# Designing a nanobody against a DUF4399 domain

The target was a DUF4399 domain-containing protein from Actinomycetes, possibly a single domain of it: MVPLPSQPPPSLVVDAPLPDQLAMGLVVLRYRAENLRIVPVYGPAALDVSPRIGHIHVTVDDAAWHWADGSGEPLIIQSLPPGPHKVWIGLADPTHKILDQKTVNFVVPVHNGHH

The starting binder was this nanobody: QVKLQQSGGGLVQPGGSLRLSCAASESDFSLGALGWYRQAPGNQRELVATINWIDKTKYADSVKGRFTISRDNAKNTVYLQMNNLEPGDTAVYYCNLIIAPSPTRRTDYWGQGTQVTVSS

Folding the sequences together gives this model.
């Protein structure tokens, strides 16, 4: 168990979409959090957990709605129309405070691999 | 199951103001996306304003500068402040809450509607 005062700051790393899946219209984003464990545990009491825990928030394009994800699994986004898109990912503590963020831009191709 | 209870409508003269309220019954309100829509007789329901979970707002051009959407997460309530009302603002106003626990499980909740009438 690593004490909280000795832990480096949390950060988010998001990879570009997997190219083979993107070519077929499937957006697969691998990500990791450094110095924070991704788990689906929420609330102010969870701020005391060591090593740090948290989750991510995801917005596609400029949609009004978003979702949270505490699974730690790659993000899978399907059925986006062909053309340019962006995905915003925010790394959050258990109270939903954003600690780091990344935006991934990509183009969904026009072809029949995903009709 | 989320229930949305609206209040605050009524009859007002042109140039007047009203504040609409919409209270939600559930604790997931703070992560939700909220909006106000309106529908006049014979017309389709149209977007008026939205506010997302980090308080980013969008407005229809017809109301920009006159209407303000806001939220109070402690009260699970979204508001629409309507100033300088015009007869064209006469409609039934509906609040909307979108909760999405996953990218494929989005649910829209709607309030019961509140009549706003701007009489000349």
């Amino acid at each position: 168990m690593v004490p909280l005062p000795s832990q480096p700051p949390p950060s988010l790393v998001v990879d570009a979409p997997l190219p083979d899946q993107l070519a077929m219209g499937l957006v697969v984003l691998r990500y990791r959090a450094e110095n924070l464990r991704i788990v689906p545990v929420y609330g102010p009491a969870a701020l005391d957990v060591s090593p740090r825990i948290g989750h991510i928030h995801v917005t596609v394009d400029d949609a009004a709605w978003h979702w949270a994800d505490g699974s730690g699994e790659p993000l899978i986004i399907q059925s986006l129309p062909p053309g340019p898109h962006k995905v915003w990912i925010g790394l959050a503590d258990p109270t939903h405070k954003i600690l780091d963020q990344k935006t991934v831009n990509f183009v969904v191709p026009v072809h029949n691999g995903h009709h | 199951q989320v229930k949305l209870q609206q209040s605050g409508g009524g009859l007002v003269q042109p140039g007047g103001s009203l504040r609409l309220s919409c209270a939600a019954s559930e604790s997931d309100f703070s992560l939700g996306a909220l909006g106000w829509y309106r529908q006049a007789p014979g017309n389709q329901r149209e977007l008026v304003a939205t506010i997302n979970w980090i308080d980013k707002t969008k407005y229809a051009d017809s109301v920009k500068g006159r209407f303000t959407i806001s939220r109070d997460n402690a009260k699970n309530t979204v508001y629409l402040q309507m100033n300088n009302l015009e007869p064209g603002d006469t409609a039934v106003y509906y609040c909307n809450l979108i909760i999405a626990p996953s990218p494929t499980r989005r649910t829209d909740y709607w309030g019961q509607g509140t009549q706003v009438t701007v009489s000349s």

The site combined strand residues, including His57, Val60, Trp67, Ile77 and Trp88, with loop residues, including Asp61 to His66, Gln78, His96 and Ile98. It thus offered aromatic rings, aliphatic patches and acidic side chains.

All structures were predicted, and the effect of each substitution was judged from the modelled interface, with nothing measured. Numbering runs sequentially along each chain rather than following an antibody scheme. Substitutions are always in the binder, and "the baseline" means the best design at that point.

## 1. Pro101Phe and Ser102Arg

In the binder's CDR3 loop, Pro101 grazed target Trp67 and Ala68, and Ser102 grazed Trp67. With both replaced, predicted affinity decreased. The model could not place the variant reliably, so neither substitution could be blamed individually.

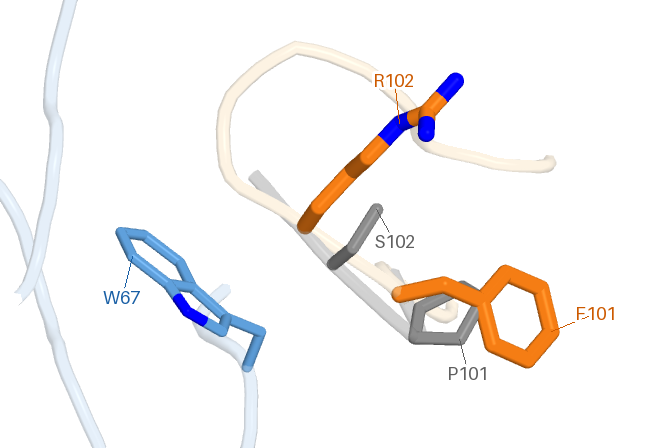
Pro101Phe and Ser102Arg near target Trp67, with old side chains in gray, new ones in orange and target residues in blue. Throughout, dashed lines are the polar contacts of just the one model drawn; the text follows the consensus of the predictions, so the two can differ.

## 2. Ala33Gly

Ala33, in CDR1, rested against target Ala64 and Trp65. Removing its methyl group left predicted affinity about the same, and the baseline stood. Gly33 only brushed Ala64, but binder Thr50 met Ala64, Ile54 met target Trp88, and Lys58 hydrogen-bonded to the backbone of target Asp61. These gains may have offset the loss.

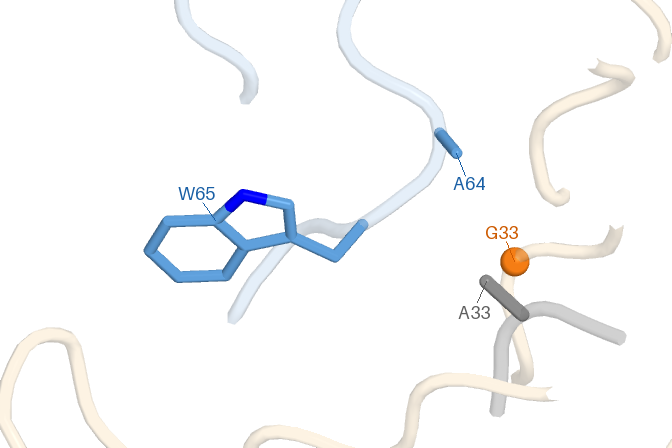
Ala33Gly beside target Ala64 and Trp65.

## 3. Leu31Ile and Trp53Tyr

Leu31, in CDR1, made a backbone hydrogen bond to target His66 and leaned on His96. Trp53, in CDR2, nestled among target His57, His66, Trp88 and Ile98. The double variant was far less likely to bind, by the model. No dependable binding mode emerged, perhaps because both sets of contacts were disturbed at once.

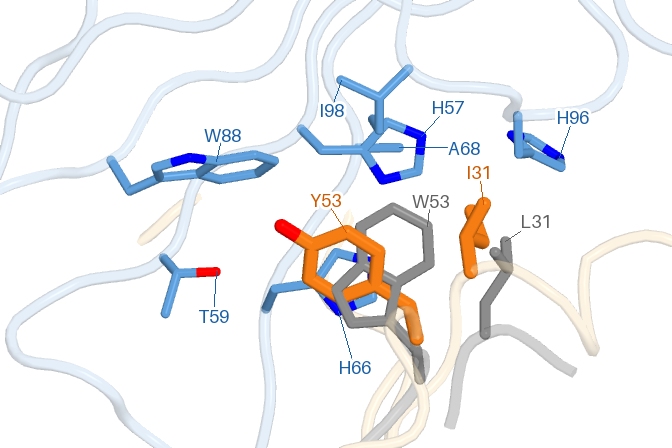
Leu31Ile and Trp53Tyr with target His57, His66, Trp88, His96 and Ile98.

## 4. Pro103Phe

Pro103, in CDR3, lay against target Trp67. Phenylalanine here was computed to be favorable and entered the baseline. Its ring kept Trp67 and also reached target Val60, Trp65 and Ile77, probably covering a hydrophobic patch that proline was too small to fill.

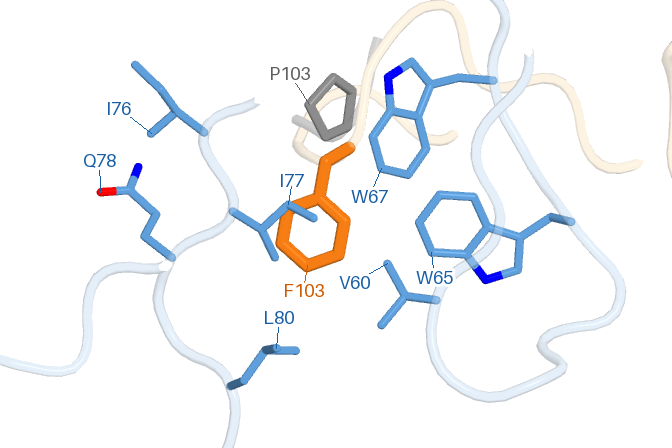
Pro103Phe with target Val60, Trp65, Trp67 and Ile77.

## 5. Asn52Ser and Ser102Gly

Asn52, in CDR2, sat against target Ala64, while Ser102 skimmed target Trp65 and Trp67. Shortening both decreased predicted affinity. Ser52 largely withdrew from Ala64, and Gly102 kept serine's faint contacts. Either lost packing or a more flexible CDR3 could have been responsible.

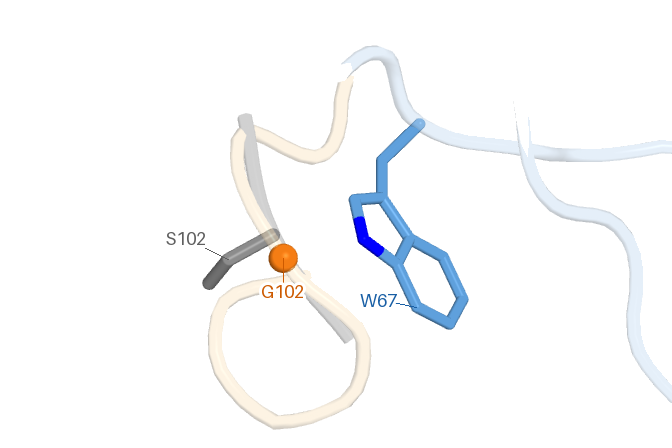
Ser102Gly near target Trp67.

## 6. Ala33Gly and Thr104His

Ala33 still contacted target Ala64 and Trp65, and Thr104, in CDR3, just reached target Gln78. Together the substitutions made the design more likely to bind, by the model, and both were kept. Gly33 loosened its contacts, His104 settled against Gln78, and binder Lys58 met target Asp62. Since Ala33Gly alone had been neutral on an earlier baseline, the larger histidine was the likelier contributor, though it was never tried alone.

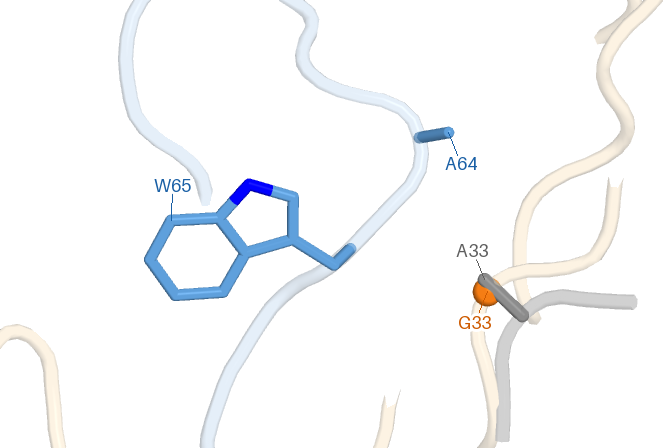
Ala33Gly next to target Ala64 and Trp65.

## 7. Arg106Tyr

Arg106, in CDR3, lay against target Trp65. Tyrosine was computed to be strongly unfavorable, and the binder's placement became uncertain. Arginine can lay its flexible chain and positive charge over an indole ring, which a rigid, neutral tyrosine may have been unable to mimic.

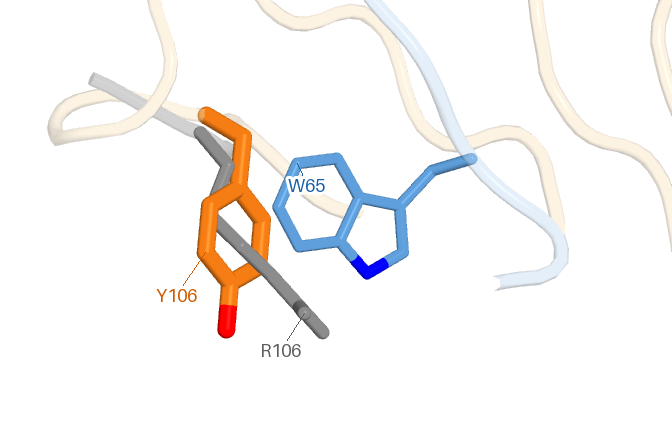
Arg106Tyr beside target Trp65.

## 8. Ile98Val and Ala100Val

Binder Ile98 and Ala100, both in CDR3, also pressed against target Trp65. Predicted affinity decreased sharply with valine at both positions, and the model found no trustworthy complex. One side chain shrank while the other grew, so a gap, a clash or both may have spoiled the fit.

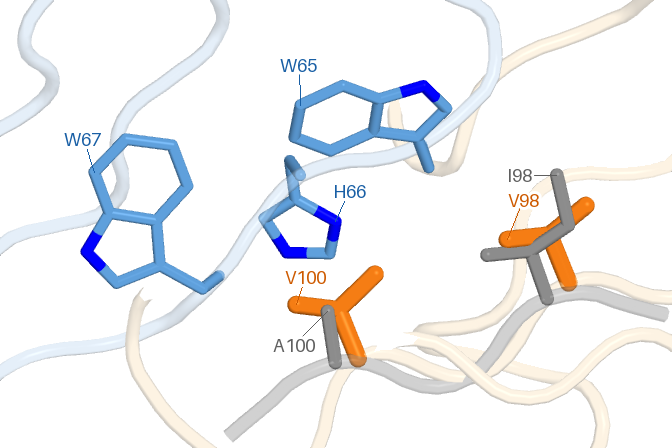
Ile98Val and Ala100Val with target Trp65, His66 and Trp67.

## 9. Leu31Pro

Leu31 provided the backbone hydrogen bond to target His66 and the contact with His96. By the model, proline made the design much less likely to bind. Both interactions survived, although binder Lys58 lost target Asp62. The contacts hardly explained so large a drop; proline's restricted backbone may have strained CDR1.

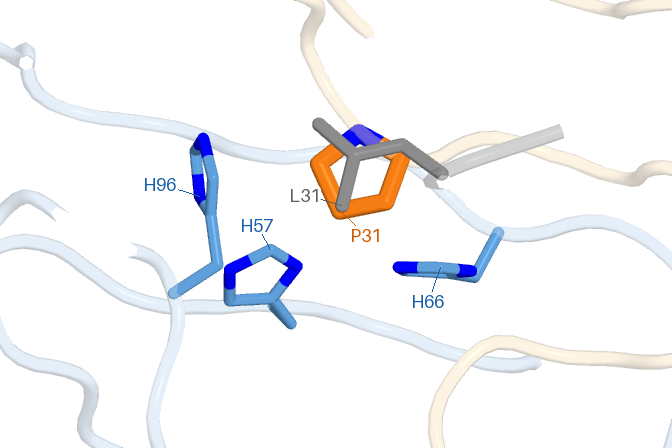
Leu31Pro with target His57, His66 and His96.

## 10. Asp28Asn and Thr50Ala

Asp28, in CDR1, brushed target His96, and Thr50, in CDR2, rested on target Ala64. This pair was computed to be unfavorable. Asn28 made no persistent contact, Ala50 only grazed Ala64, and binder Lys58 left target Asp62. Several small losses may have added up.

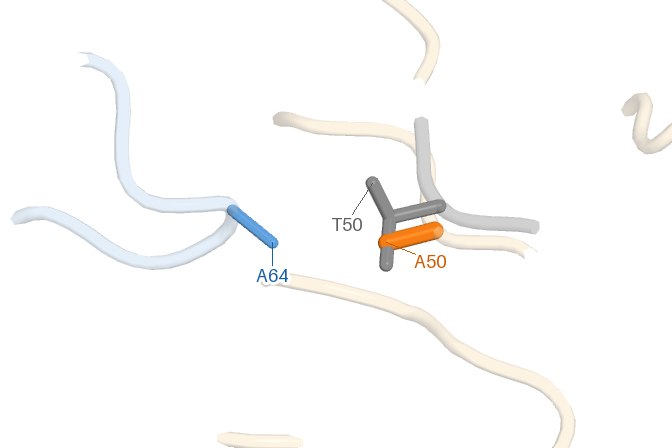
Thr50Ala beside target Ala64.

## 11. Ser102Lys

Ser102 had only glancing contact with target Trp65 and Trp67. With lysine there, predicted affinity decreased greatly. Lys102 found no stable partner, binder His104 lost target Gln78, and binder Lys56 came near target Lys86, a repulsive pairing. The long side chain seemed to disturb the interface well beyond its own position.

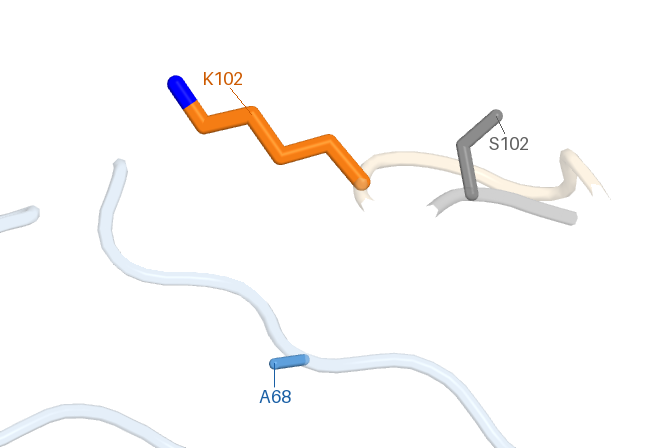
Ser102Lys near target Ala68, with the old binder laid onto the new pose.

## 12. Ser102Met

The same serine, at the edge of target Trp65 and Trp67, next became methionine. This was computed to be highly unfavorable. Met102 merely skimmed target Ala68. Elsewhere, binder Trp53 hydrogen-bonded to target His66, Ile54 met Trp88, and Lys58 bonded to the Asp61 backbone, yet these gains did not compensate. Because methionine is neutral, size rather than charge was the likelier problem it shared with lysine.

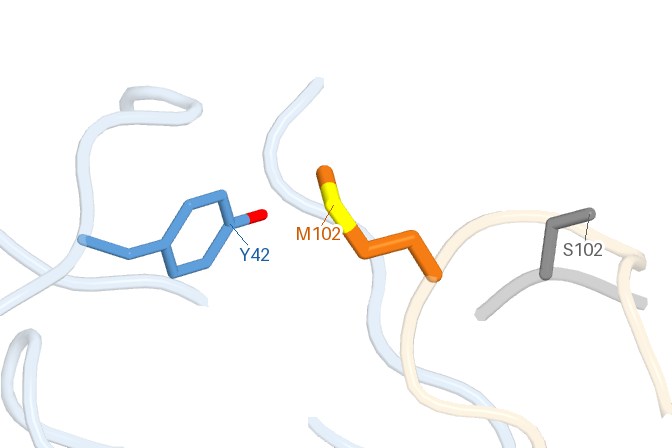
Ser102Met and target Tyr42, with the old binder laid onto the new pose.

## 13. Trp53Phe

Trp53 occupied the space among target His57, His66, Trp88 and Ile98. Phenylalanine left the design less likely to bind, by the model. It kept the same partners, and binder Ile54 gained Trp88, so contacts alone did not explain the result. The smaller ring may have filled the space less completely.

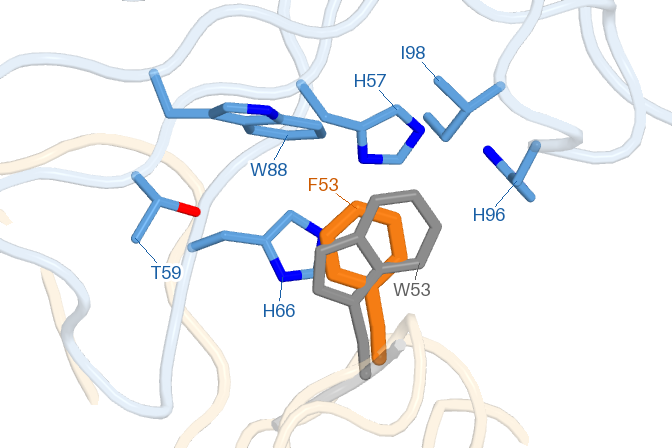
Trp53Phe among target His57, His66, Trp88 and Ile98.

## 14. Leu31Ile

Leu31, which engaged target His66 and His96, was now exchanged for its isomer alone. Predicted affinity decreased. Ile31 retained both interactions, while binder Lys58 lost target Asp62. Branching closer to the backbone may have altered how CDR1 sat. The steeper fall in trial 3 hinted that Trp53Tyr had cost something too, although that baseline differed.

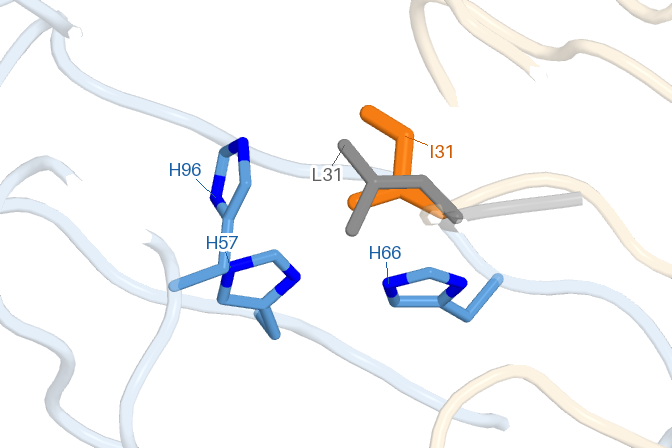
Leu31Ile with target His57, His66 and His96.

## 15. Leu31Arg and Trp53Lys

Leu31 and Trp53 together covered target His57, His66, Trp88, His96 and Ile98. Making both basic was computed to be very unfavorable, and the binder shifted on the target. Arg31 kept the backbone bond to His66 but lost His96. Lys53 still contacted His57 and His66 and bonded to the His96 backbone, but gave up Trp88 and Ile98. Slender, charged side chains probably replaced the hydrophobic packing poorly.

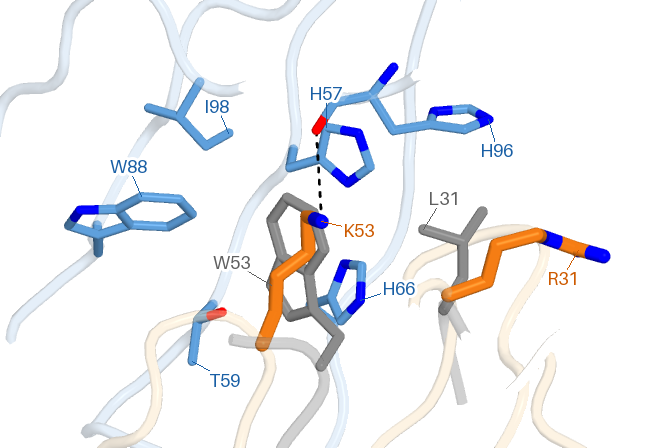
Leu31Arg and Trp53Lys with target His57, His66, Trp88, His96 and Ile98.

## 16. Pro101Arg and Arg105Asn

In CDR3, Pro101 grazed target Trp67 and Ala68, and Arg105 had no lasting contact with the target. Predicted affinity increased, and both substitutions joined the baseline. The new residues engaged the target no more than the old ones, but binder Phe103 now reached target Leu80. The loop may have settled differently, though neither substitution could be credited alone.

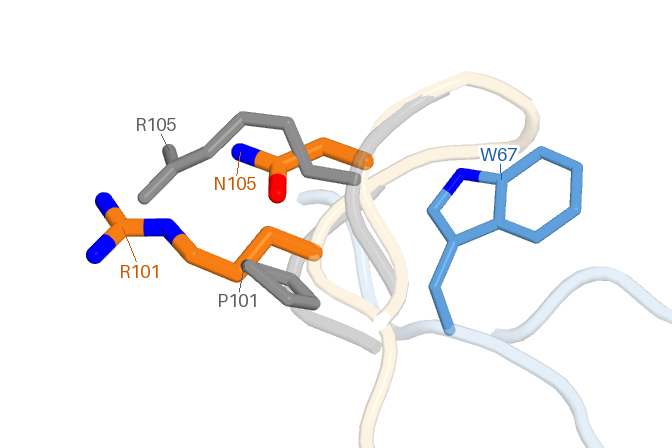
Pro101Arg and Arg105Asn near target Trp67.

## The best design

The best design carried Ala33Gly, Pro101Arg, Pro103Phe, Thr104His and Arg105Asn: QVKLQQSGGGLVQPGGSLRLSCAASESDFSLGGLGWYRQAPGNQRELVATINWIDKTKYADSVKGRFTISRDNAKNTVYLQMNNLEPGDTAVYYCNLIIARSFHNRTDYWGQGTQVTVSS

By the model, it was far more likely to bind than the start, and its interface was predicted with confidence. That interface included a salt bridge from binder Lys56 to target Asp62, and hydrogen bonds from Lys58 to the Asp62 backbone and from His104 to the Gln78 backbone.

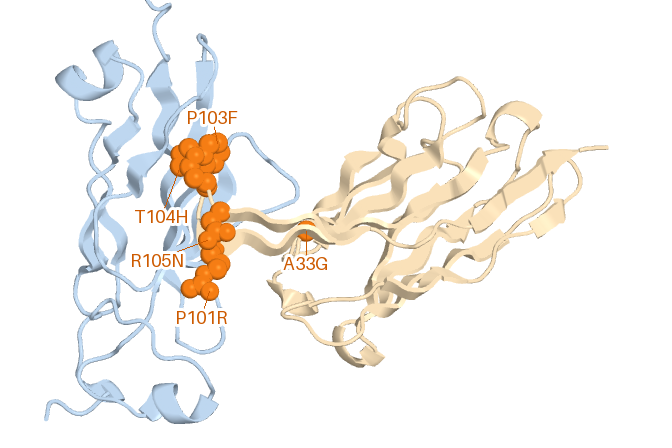
The final complex, with the target in pale blue, the binder in pale orange and side chains that differ from the start as orange spheres.

## What this target wants from a binder

The predictions favored large aromatic side chains at two binder positions: Trp53 among target His57, His66, Trp88 and Ile98, and Phe103 against target Val60, Trp65, Trp67, Ile77 and Leu80. They also favored leucine at 31, beside target His66 and His96, and keeping binder Ile98, Ala100 and Arg106 around target Trp65.

Around this core, the best model used polar residues: Thr50 and Asn52 at target Ala64, Lys56 and Lys58 at Asp62, and His104 at Gln78. Evidence for these came from paired substitutions or contacts alone. Position 33 accepted alanine or glycine.

The predictions argued against long side chains at 102, proline or isoleucine at 31, a smaller ring at 53, tyrosine at 106, and paired valines at 98 and 100 or paired positive charges at 31 and 53.